The target is the UPF0235 protein JCR33_10640, from Alphaproteobacteria.

Target sequence: MADANAFWRHVDDGLLLAVRVTPKASADRIEGPLSLDDGSVRLALKVRAVPDKGAANKAVEALIAKAFGVRKSDVAVTSGSTSRLKTVRIDGEPGALASRARTLVEP

Starting nanobody, numbered sequentially along the chain: EVQLVESGGGLVQAGGSLRLSCAASGSIVSINEMGWYRQAPGKQRVVVASIDSDGLKMYSNSVKGRFTISRDNAKNTVYLQMNSLKPEDTAVYYCWLDLDGRGEYWGQGTQVTVSS

Structure prediction before any mutation:
């Protein structure tokens, strides 16, 4: 059950998440992990926000903060092209955060 | 003005196969992504598979290795080949597309029933 569904990895003070974001959706919602053809896994997200860099990123940060039970200030989109594929950092204790990430694998 | 029409659903025995099709019509300008979602009785609609404009295919873990998504850009049509079907795959399957600049659109759904 471990790494096949892992859209996250540990860093010193938190997690990095690989996400795939669909903007301008009907709801703000975590859809679950998806496997790509290259074998990588991303957490699929939908946000109502338009595909403006600032608006969509803020919505992603808020959605992730809610799902992980952390403050919005603990979550940041740290990299990504202008595409839907983004990296999100969550600050916190990595083991506790990883436990929460596993709940998003099992619906 | 944009319409999605699914076809190919039905009743099949476990271990069998079905092929779903979804044709998009109307004011189609640019499709970012097309895909399939499903909703089992009493459950939320969840993603099954998608394919983006670059041809990148993505699958939920429960169907990876059994289902194959493909698209025909000339016909604005997406397909889902479903092999090795299980009773757990029983659901209404919805076609979905994301138009660049306009957001998402949904089909009416097609029932897939897998008997044991």
């Amino acid at each position: 059950m471990a790494d096949a569904n892992a859209f996250w990895r540990h860093v010193d003070d938190g997690l990095l998440l690989a996400v795939r974001v669909t903007p301008k959706a009907s709801a703000d919602r975590i859809e679950g992990p998806l496997s790509l053809d290259d074998g990588s896994v991303r957490l699929a997200l939908k946000v109502r926000a338009v595909p403006d860099k600032g608006a969509a990123n803020k919505a992603v940060e808020a959605l992730i903060a809610k799902a992980f039970g952390v403050r919005k200030s603990d979550v940041a989109v740290t990299s990504g092209s202008t595409s839907r594929l983004k990296t999100v950092r969550i600050d916190g204790e990595p083991g506790a955060l990883a436990s929460r990430a596993r709940t998003l694998v099992e619906p | 003005e944009v319409q999605l029409v699914e076809s190919g659903g039905g009743l099949v025995q476990a271990g069998g196969s079905l092929r779903l099709s979804c044709a998009a019509s109307g004011s189609i300008v640019s499709i970012n992504e097309m895909g399939w979602y499903r909703q089992a009785p009493g459950k939320q609609r969840v993603v099954v598979a998608s394919i983006d404009s670059d041809g990148l295919k993505m699958y939920s873990n429960s169907v990876k290795g059994r289902f194959t998504i493909s698209r025909d850009n000339a016909k604005n049509t997406v397909y889902l080949q479903m092999n090795s079907l299980k009773p757990e795959d029983t659901a209404v399957y919805y076609c979905w597309l994301d138009l660049d600049g306009r957001g998402e659109y949904w089909g009416q759904g097609t029932q897939v029933t897998v008997s044991s």

Every structure and binding outcome here was computed, and none was measured.

The first round made three swaps in the nanobody, D52→R/L56→V/R102→D. In CDR2, D52 had grazed the target's R20 and L56 had rested against its L36, while R102 in CDR3 had no steady partner. Predicted binding was stronger, and this became the reference. R52 lay against target L85, V56 kept the L36 contact, and binder D100 gained a salt bridge to target R84. D102 brushed target K24, where an acid plausibly suits better than another positive charge, though no single swap could be credited.

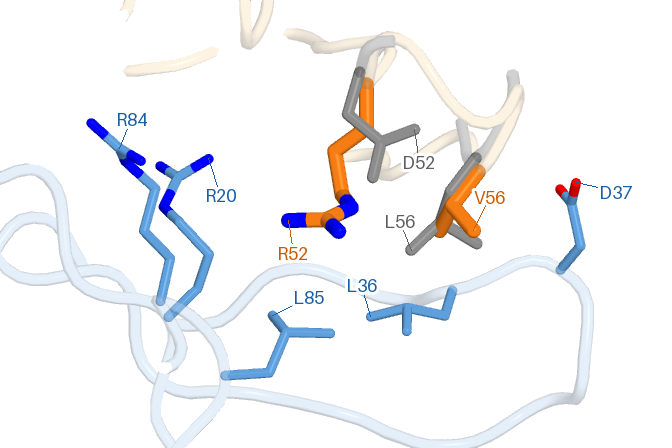
D52→R and L56→V near target R20, L36, R84 and L85, with old side chains gray, new ones orange and target residues blue. Throughout, dashed lines are the polar contacts of just the one model drawn; the discussion ignores those that don't recur across predictions.

Next came D98→S/L99→I in CDR3, where D98 had formed a salt bridge with target R84 and L99 had no regular contact. The modelled interface improved, and both swaps joined the reference. S98 hydrogen-bonded to R84, and I99 lightly touched it. Binder E33 gained its own salt bridge to R84, and binder W96 settled against target T22. Removing one acid may have freed the arginine to pair with another.

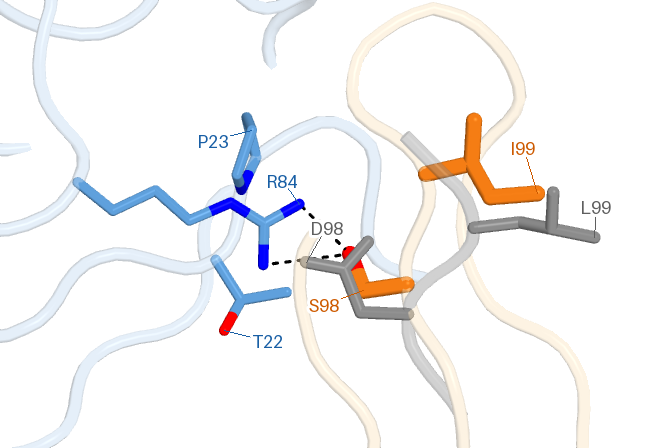
D98→S and L99→I beside target T22, P23 and R84.

Round three combined M58→Y/W96→Y/S98→D. M58, in CDR2, had nestled against the target's R20, L34 and L36, W96 against T22 and K46, and S98 had bonded to R84. The design came out far behind in the prediction. It had no reliable placement on the target, leaving no contacts to show which swap was responsible.

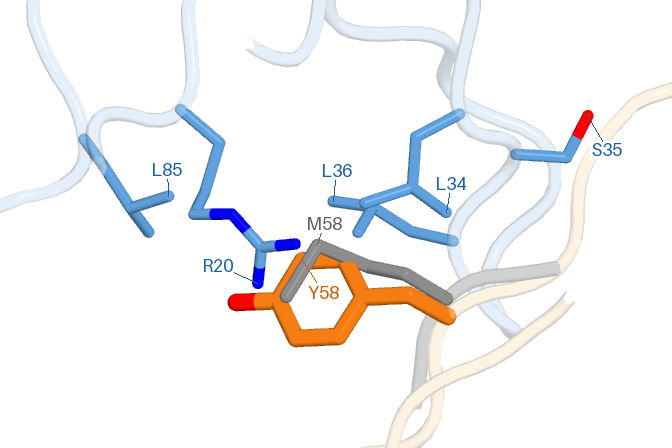
M58→Y among target R20, L34, L36 and L85.

M58→Y was then tried alone, replacing the methionine that spanned those three target strand residues. Predicted binding was much weaker, and the complex could not be modelled with confidence. A rigid, polar-tipped ring may fit this patch less readily than a flexible, greasy chain.

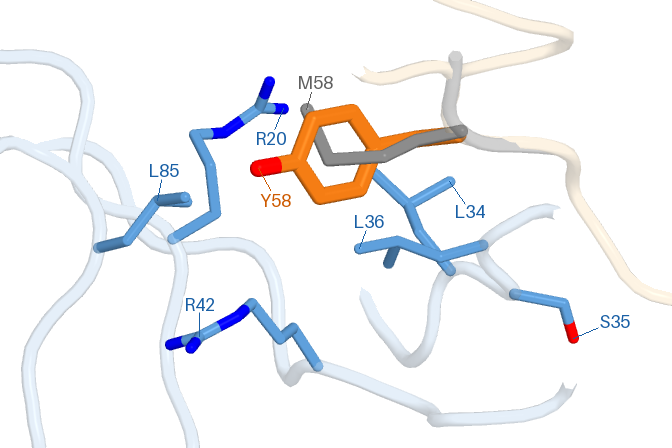
M58→Y, overlaid on the earlier pose, near target R20, L34 and L36.

Round five brought E33→F/M58→L/G103→E. E33, in CDR1, had formed salt bridges with target R20 and R84, M58 had covered its usual patch, and G103 in CDR3 had skimmed target K24. The modelled interface deteriorated sharply, with no dependable pose. Phenylalanine cannot pair with arginines as an acid does, but the other swaps may also have hurt.

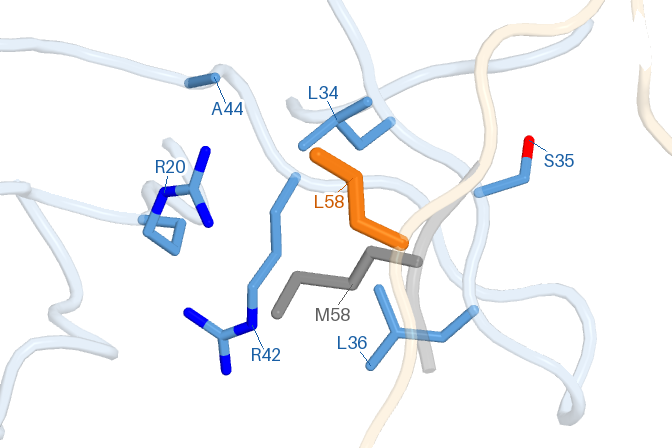
M58→L, overlaid on the earlier pose, near target R20, L34 and L36.

S98→D/I99→L/D102→R restored three starting residues in CDR3, where S98 and I99 had met target R84 and D102 had touched K24. This came out behind the reference in the prediction. D98 regained its salt bridge, but binder E33 lost its own to R84, and binder W96 left target T22. Much of the second round's rearrangement was undone, suggesting that the two acids compete.

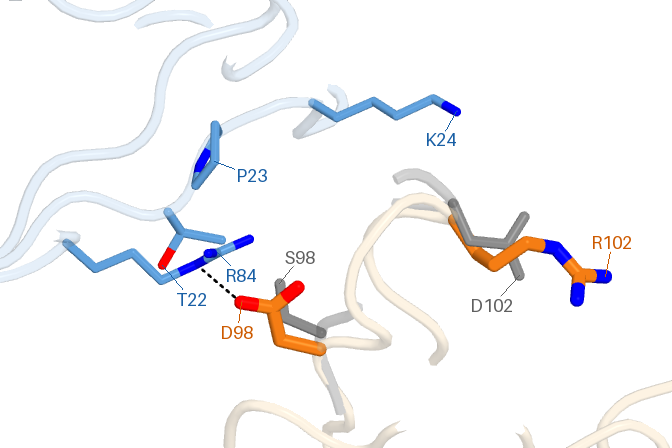
S98→D and D102→R near target T22, K24 and R84.

In round seven the swaps were S50→W/K57→L/E104→G. In CDR2, S50 had hydrogen-bonded to target R20, and K57 had brushed S35, L36 and D37. E104 in CDR3 had touched target A25, bonded to the backbone of S26 and paired with K46. Predicted binding was far weaker, and no convincing complex emerged. Glycine removes the whole E104 side chain and tryptophan could crowd R20, so either might have been costly.

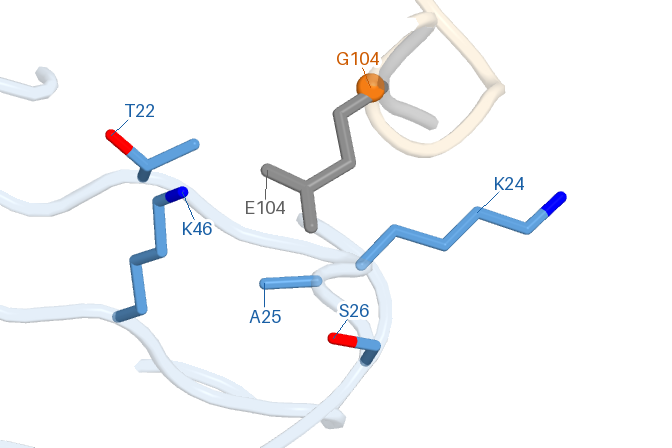
E104→G, overlaid on the earlier pose, near target A25, S26 and K46.

M58→Y/S98→D changed both the contact with target R20, L34 and L36 and the hydrogen bond to R84. The modelled interface deteriorated. Y58 reached the same three residues and D98 paired with R84, but the binder's E33–R84, R52–L85 and W96–T22 contacts disappeared. Tyrosine could therefore be accommodated, perhaps at its neighbours' expense. The contacts did not explain why this pair suffered less than M58→Y alone.

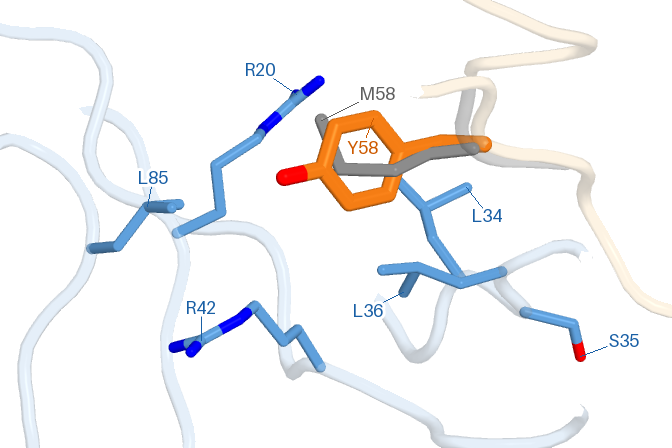
M58→Y beside target R20, L34, L36 and L85.

Round nine tested W96→Y by itself, at the base of CDR3, where tryptophan had lain against target T22 and K46. It finished far behind in the prediction, without a trustworthy pose. Being aromatic was apparently not enough, and the broader double ring may be needed to cover both residues.

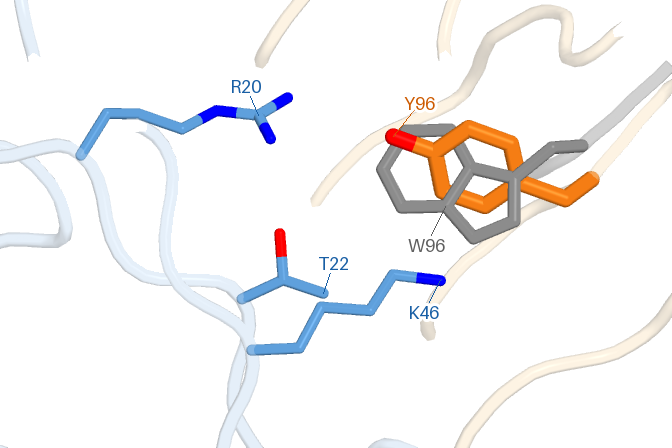
W96→Y near target R20, T22 and K46.

S98→D/D102→R followed, replacing the serine bonded to target R84 and the aspartate near K24. Predicted binding was weaker. Once again D98 paired with R84 while binder E33 lost that bridge, and R102 put a positive charge beside the target's lysine. Keeping I99 this time did not rescue the combination.

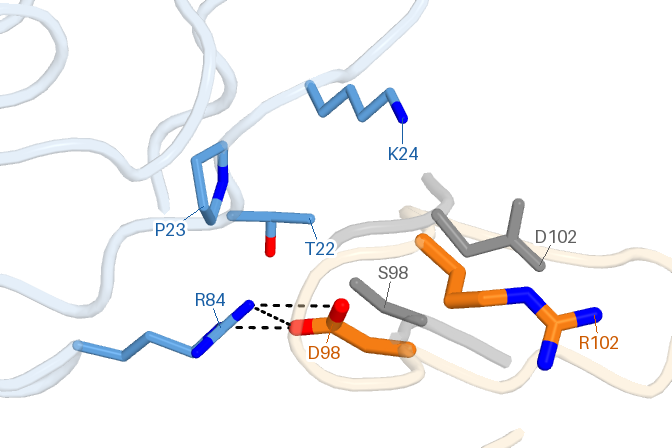
S98→D and D102→R beside target T22, P23, K24 and R84.

Round eleven stayed in CDR3 with S98→Q/G101→N/G103→L. S98 had bonded to target R84, the backbone of G101 had bonded to K24, and G103 had grazed that same lysine. The modelled interface deteriorated badly, and the binder's position became uncertain. Three larger side chains, two replacing flexible glycines, may have disturbed the loop's shape.

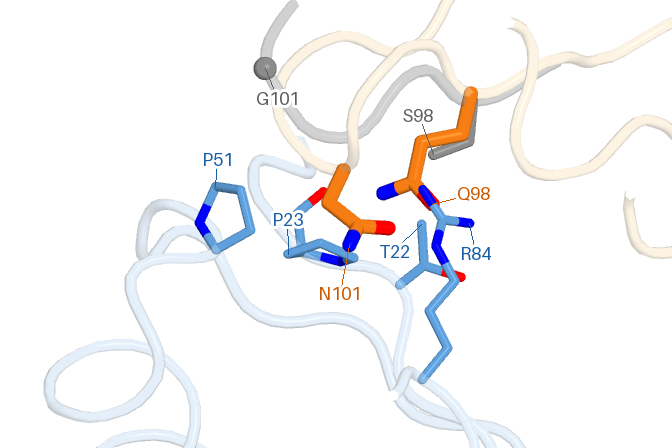
S98→Q and G101→N, overlaid on the earlier pose, near target T22, P23, P51 and R84.

Then came M58→A/I99→L, altering the methionine against target R20, L34 and L36 and the isoleucine at the edge of R84. Predicted binding was much weaker, with no credible arrangement of the pair. Alanine is probably too short to fill the methionine's space, although it was not tested alone.

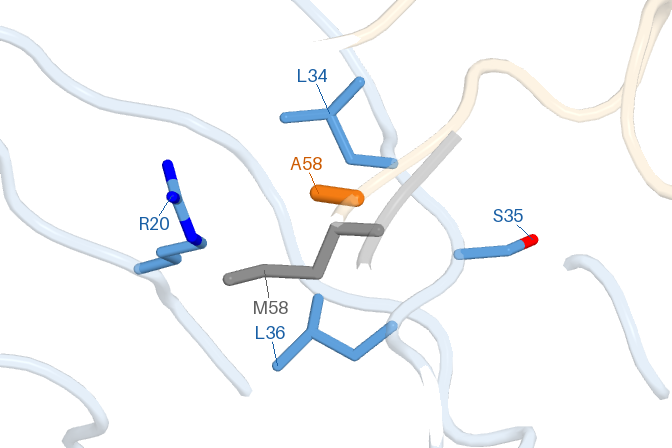
M58→A near target R20, L34, S35 and L36.

K57→L/M58→S changed two CDR2 neighbours, one skimming target S35 through D37 and the other covering R20, L34 and L36. The variant fell well behind in the prediction and could not be placed reliably. Small, polar serine would offer the two leucines little, though L57 may have shared the blame.

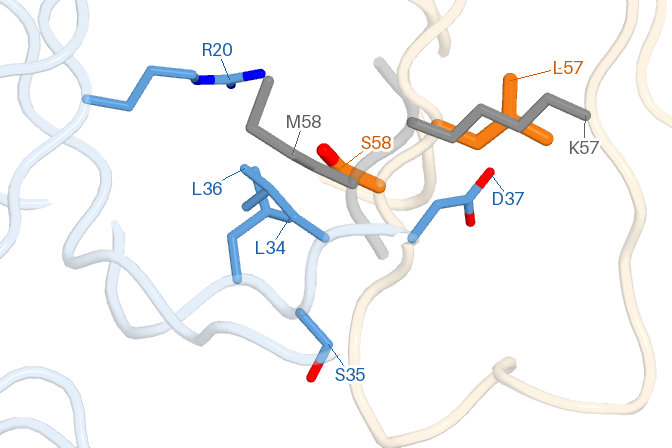
M58→S and K57→L beside target R20, L34, L36 and D37.

Round fourteen tried R52→K/G101→R/G103→E. R52 had leaned on target L85, while G101 had bonded to K24 through its backbone and G103 had lightly touched it. The modelled interface deteriorated severely, leaving no contacts to trust. Losing both glycines and setting an arginine near K24 were plausible causes, but R52→K could not be cleared.

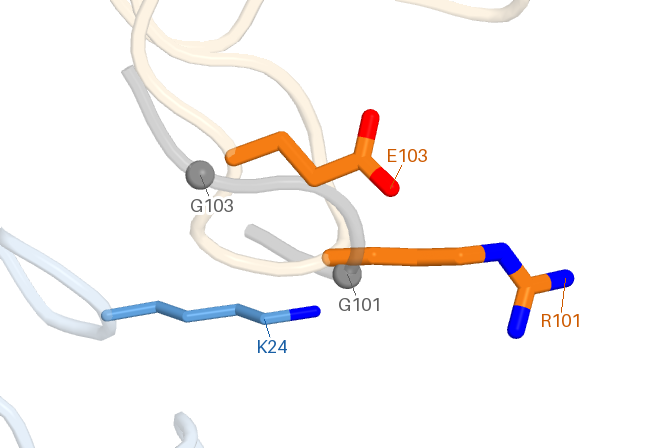
G101→R and G103→E, overlaid on the earlier pose, near target K24.

R52→M was a single swap of the CDR2 arginine lying against target L85. Predicted binding was stronger, and this design became the reference. M52 met the same leucine, so the contacts alone did not explain the gain. Methionine probably kept the useful nonpolar reach while shedding a positive charge near the target's R20 and R84.

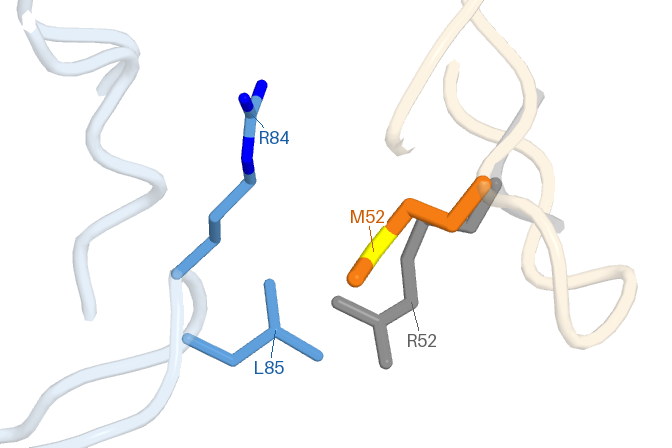
R52→M beside target R84 and L85.

Round sixteen made N32→V/I99→L/G103→L. N32 in CDR1 and I99 had both brushed target R84, and G103 had brushed K24. The design came out behind in the prediction. V32 and L103 pressed more closely against R84 and K24 respectively. However, binder D100 lost its salt bridge to R84 and its contact with P51, and binder E104 lost its bond to the S26 backbone. The added packing seemed a poor trade for those interactions.

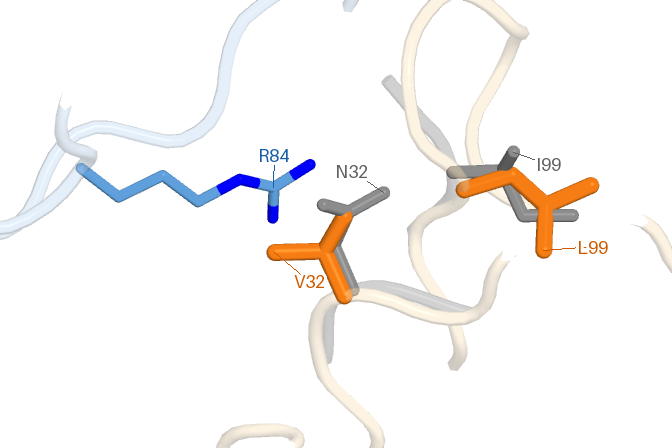
N32→V and I99→L next to target R84.

Y59→D/S98→Q/D102→P altered three hydrogen-bonding residues. Y59 in CDR2 had paired backbone to backbone with target S35, S98 had bonded to R84, and the backbone of D102 to K24. Predicted binding was far weaker, and no pose was convincing. Proline restricts the backbone and lacks an amide hydrogen, which could have disrupted CDR3, but its effect was not isolated.

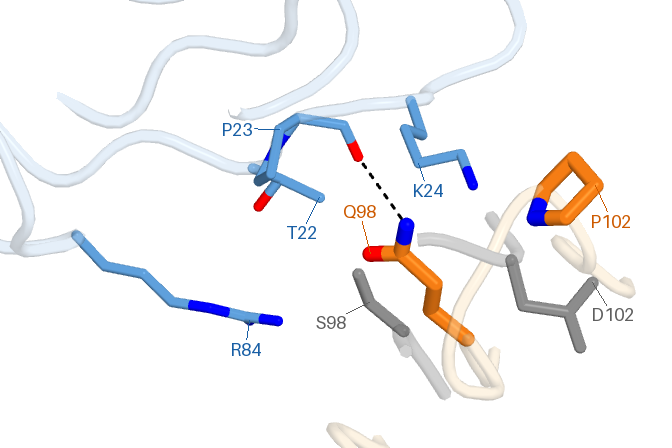
S98→Q and D102→P near target T22, P23, K24 and R84.

E33→G/D100→S removed two acids. E33 had paired with target R20 and R84, while D100 had paired with R84 and rested on P51. The modelled interface deteriorated greatly, and the complex was left uncertain. Neither replacement can form a salt bridge, so the arginines probably lacked the partners they needed.

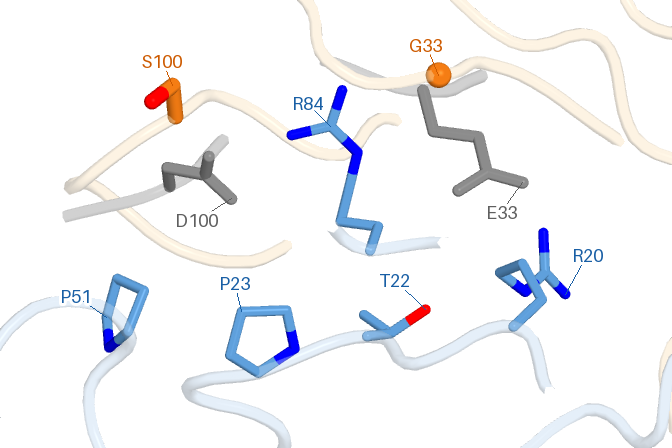
E33→G and D100→S near target R20, P51 and R84.

The best design overall was the reference from round fifteen, carrying D52→M/L56→V/D98→S/L99→I/R102→D. It came out far ahead of the start in the prediction, with a confidently modelled interface.

Its sequence: EVQLVESGGGLVQAGGSLRLSCAASGSIVSINEMGWYRQAPGKQRVVVASIMSDGVKMYSNSVKGRFTISRDNAKNTVYLQMNSLKPEDTAVYYCWLSIDGDGEYWGQGTQVTVSS

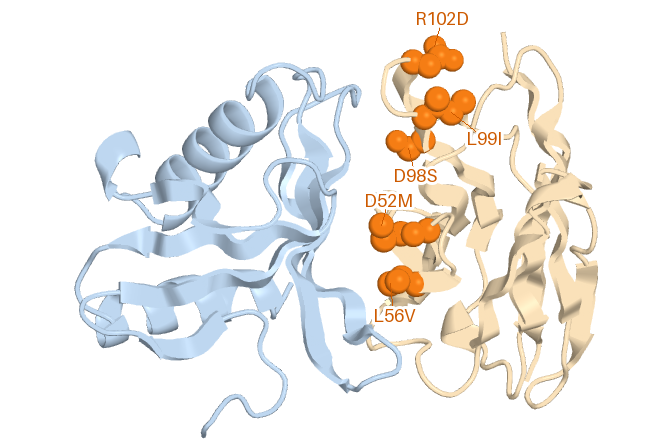
The whole final complex, with the target pale blue, the binder pale orange and side chains that differ from the start as orange spheres.

The predictions favor a binder that meets this target's positive charges with well-placed acids: E33 for target R20 and R84, D100 for R84, and E104 for K46. Small hydroxyl side chains at binder positions 50 and 98 add hydrogen bonds to those arginines. Framework Y37 bonds to target E31 and K46, while the binder's backbone at 59 holds S35, and at 101 and 102 holds K24.

For packing, they favor flexible methionines at 52, against target L85, and at 58, across R20, L34 and L36, with V47 and V56 flanking the latter two leucines. The broad ring of W96 covers target T22 and K46. The clearest things to avoid are tyrosine at 58 or 96, and arginine in place of methionine at 52. Combined swaps also argue, less directly, against a competing acid at 98, arginine at 102, shrinking M58, removing the paired acids, or replacing the glycines at 101 and 103.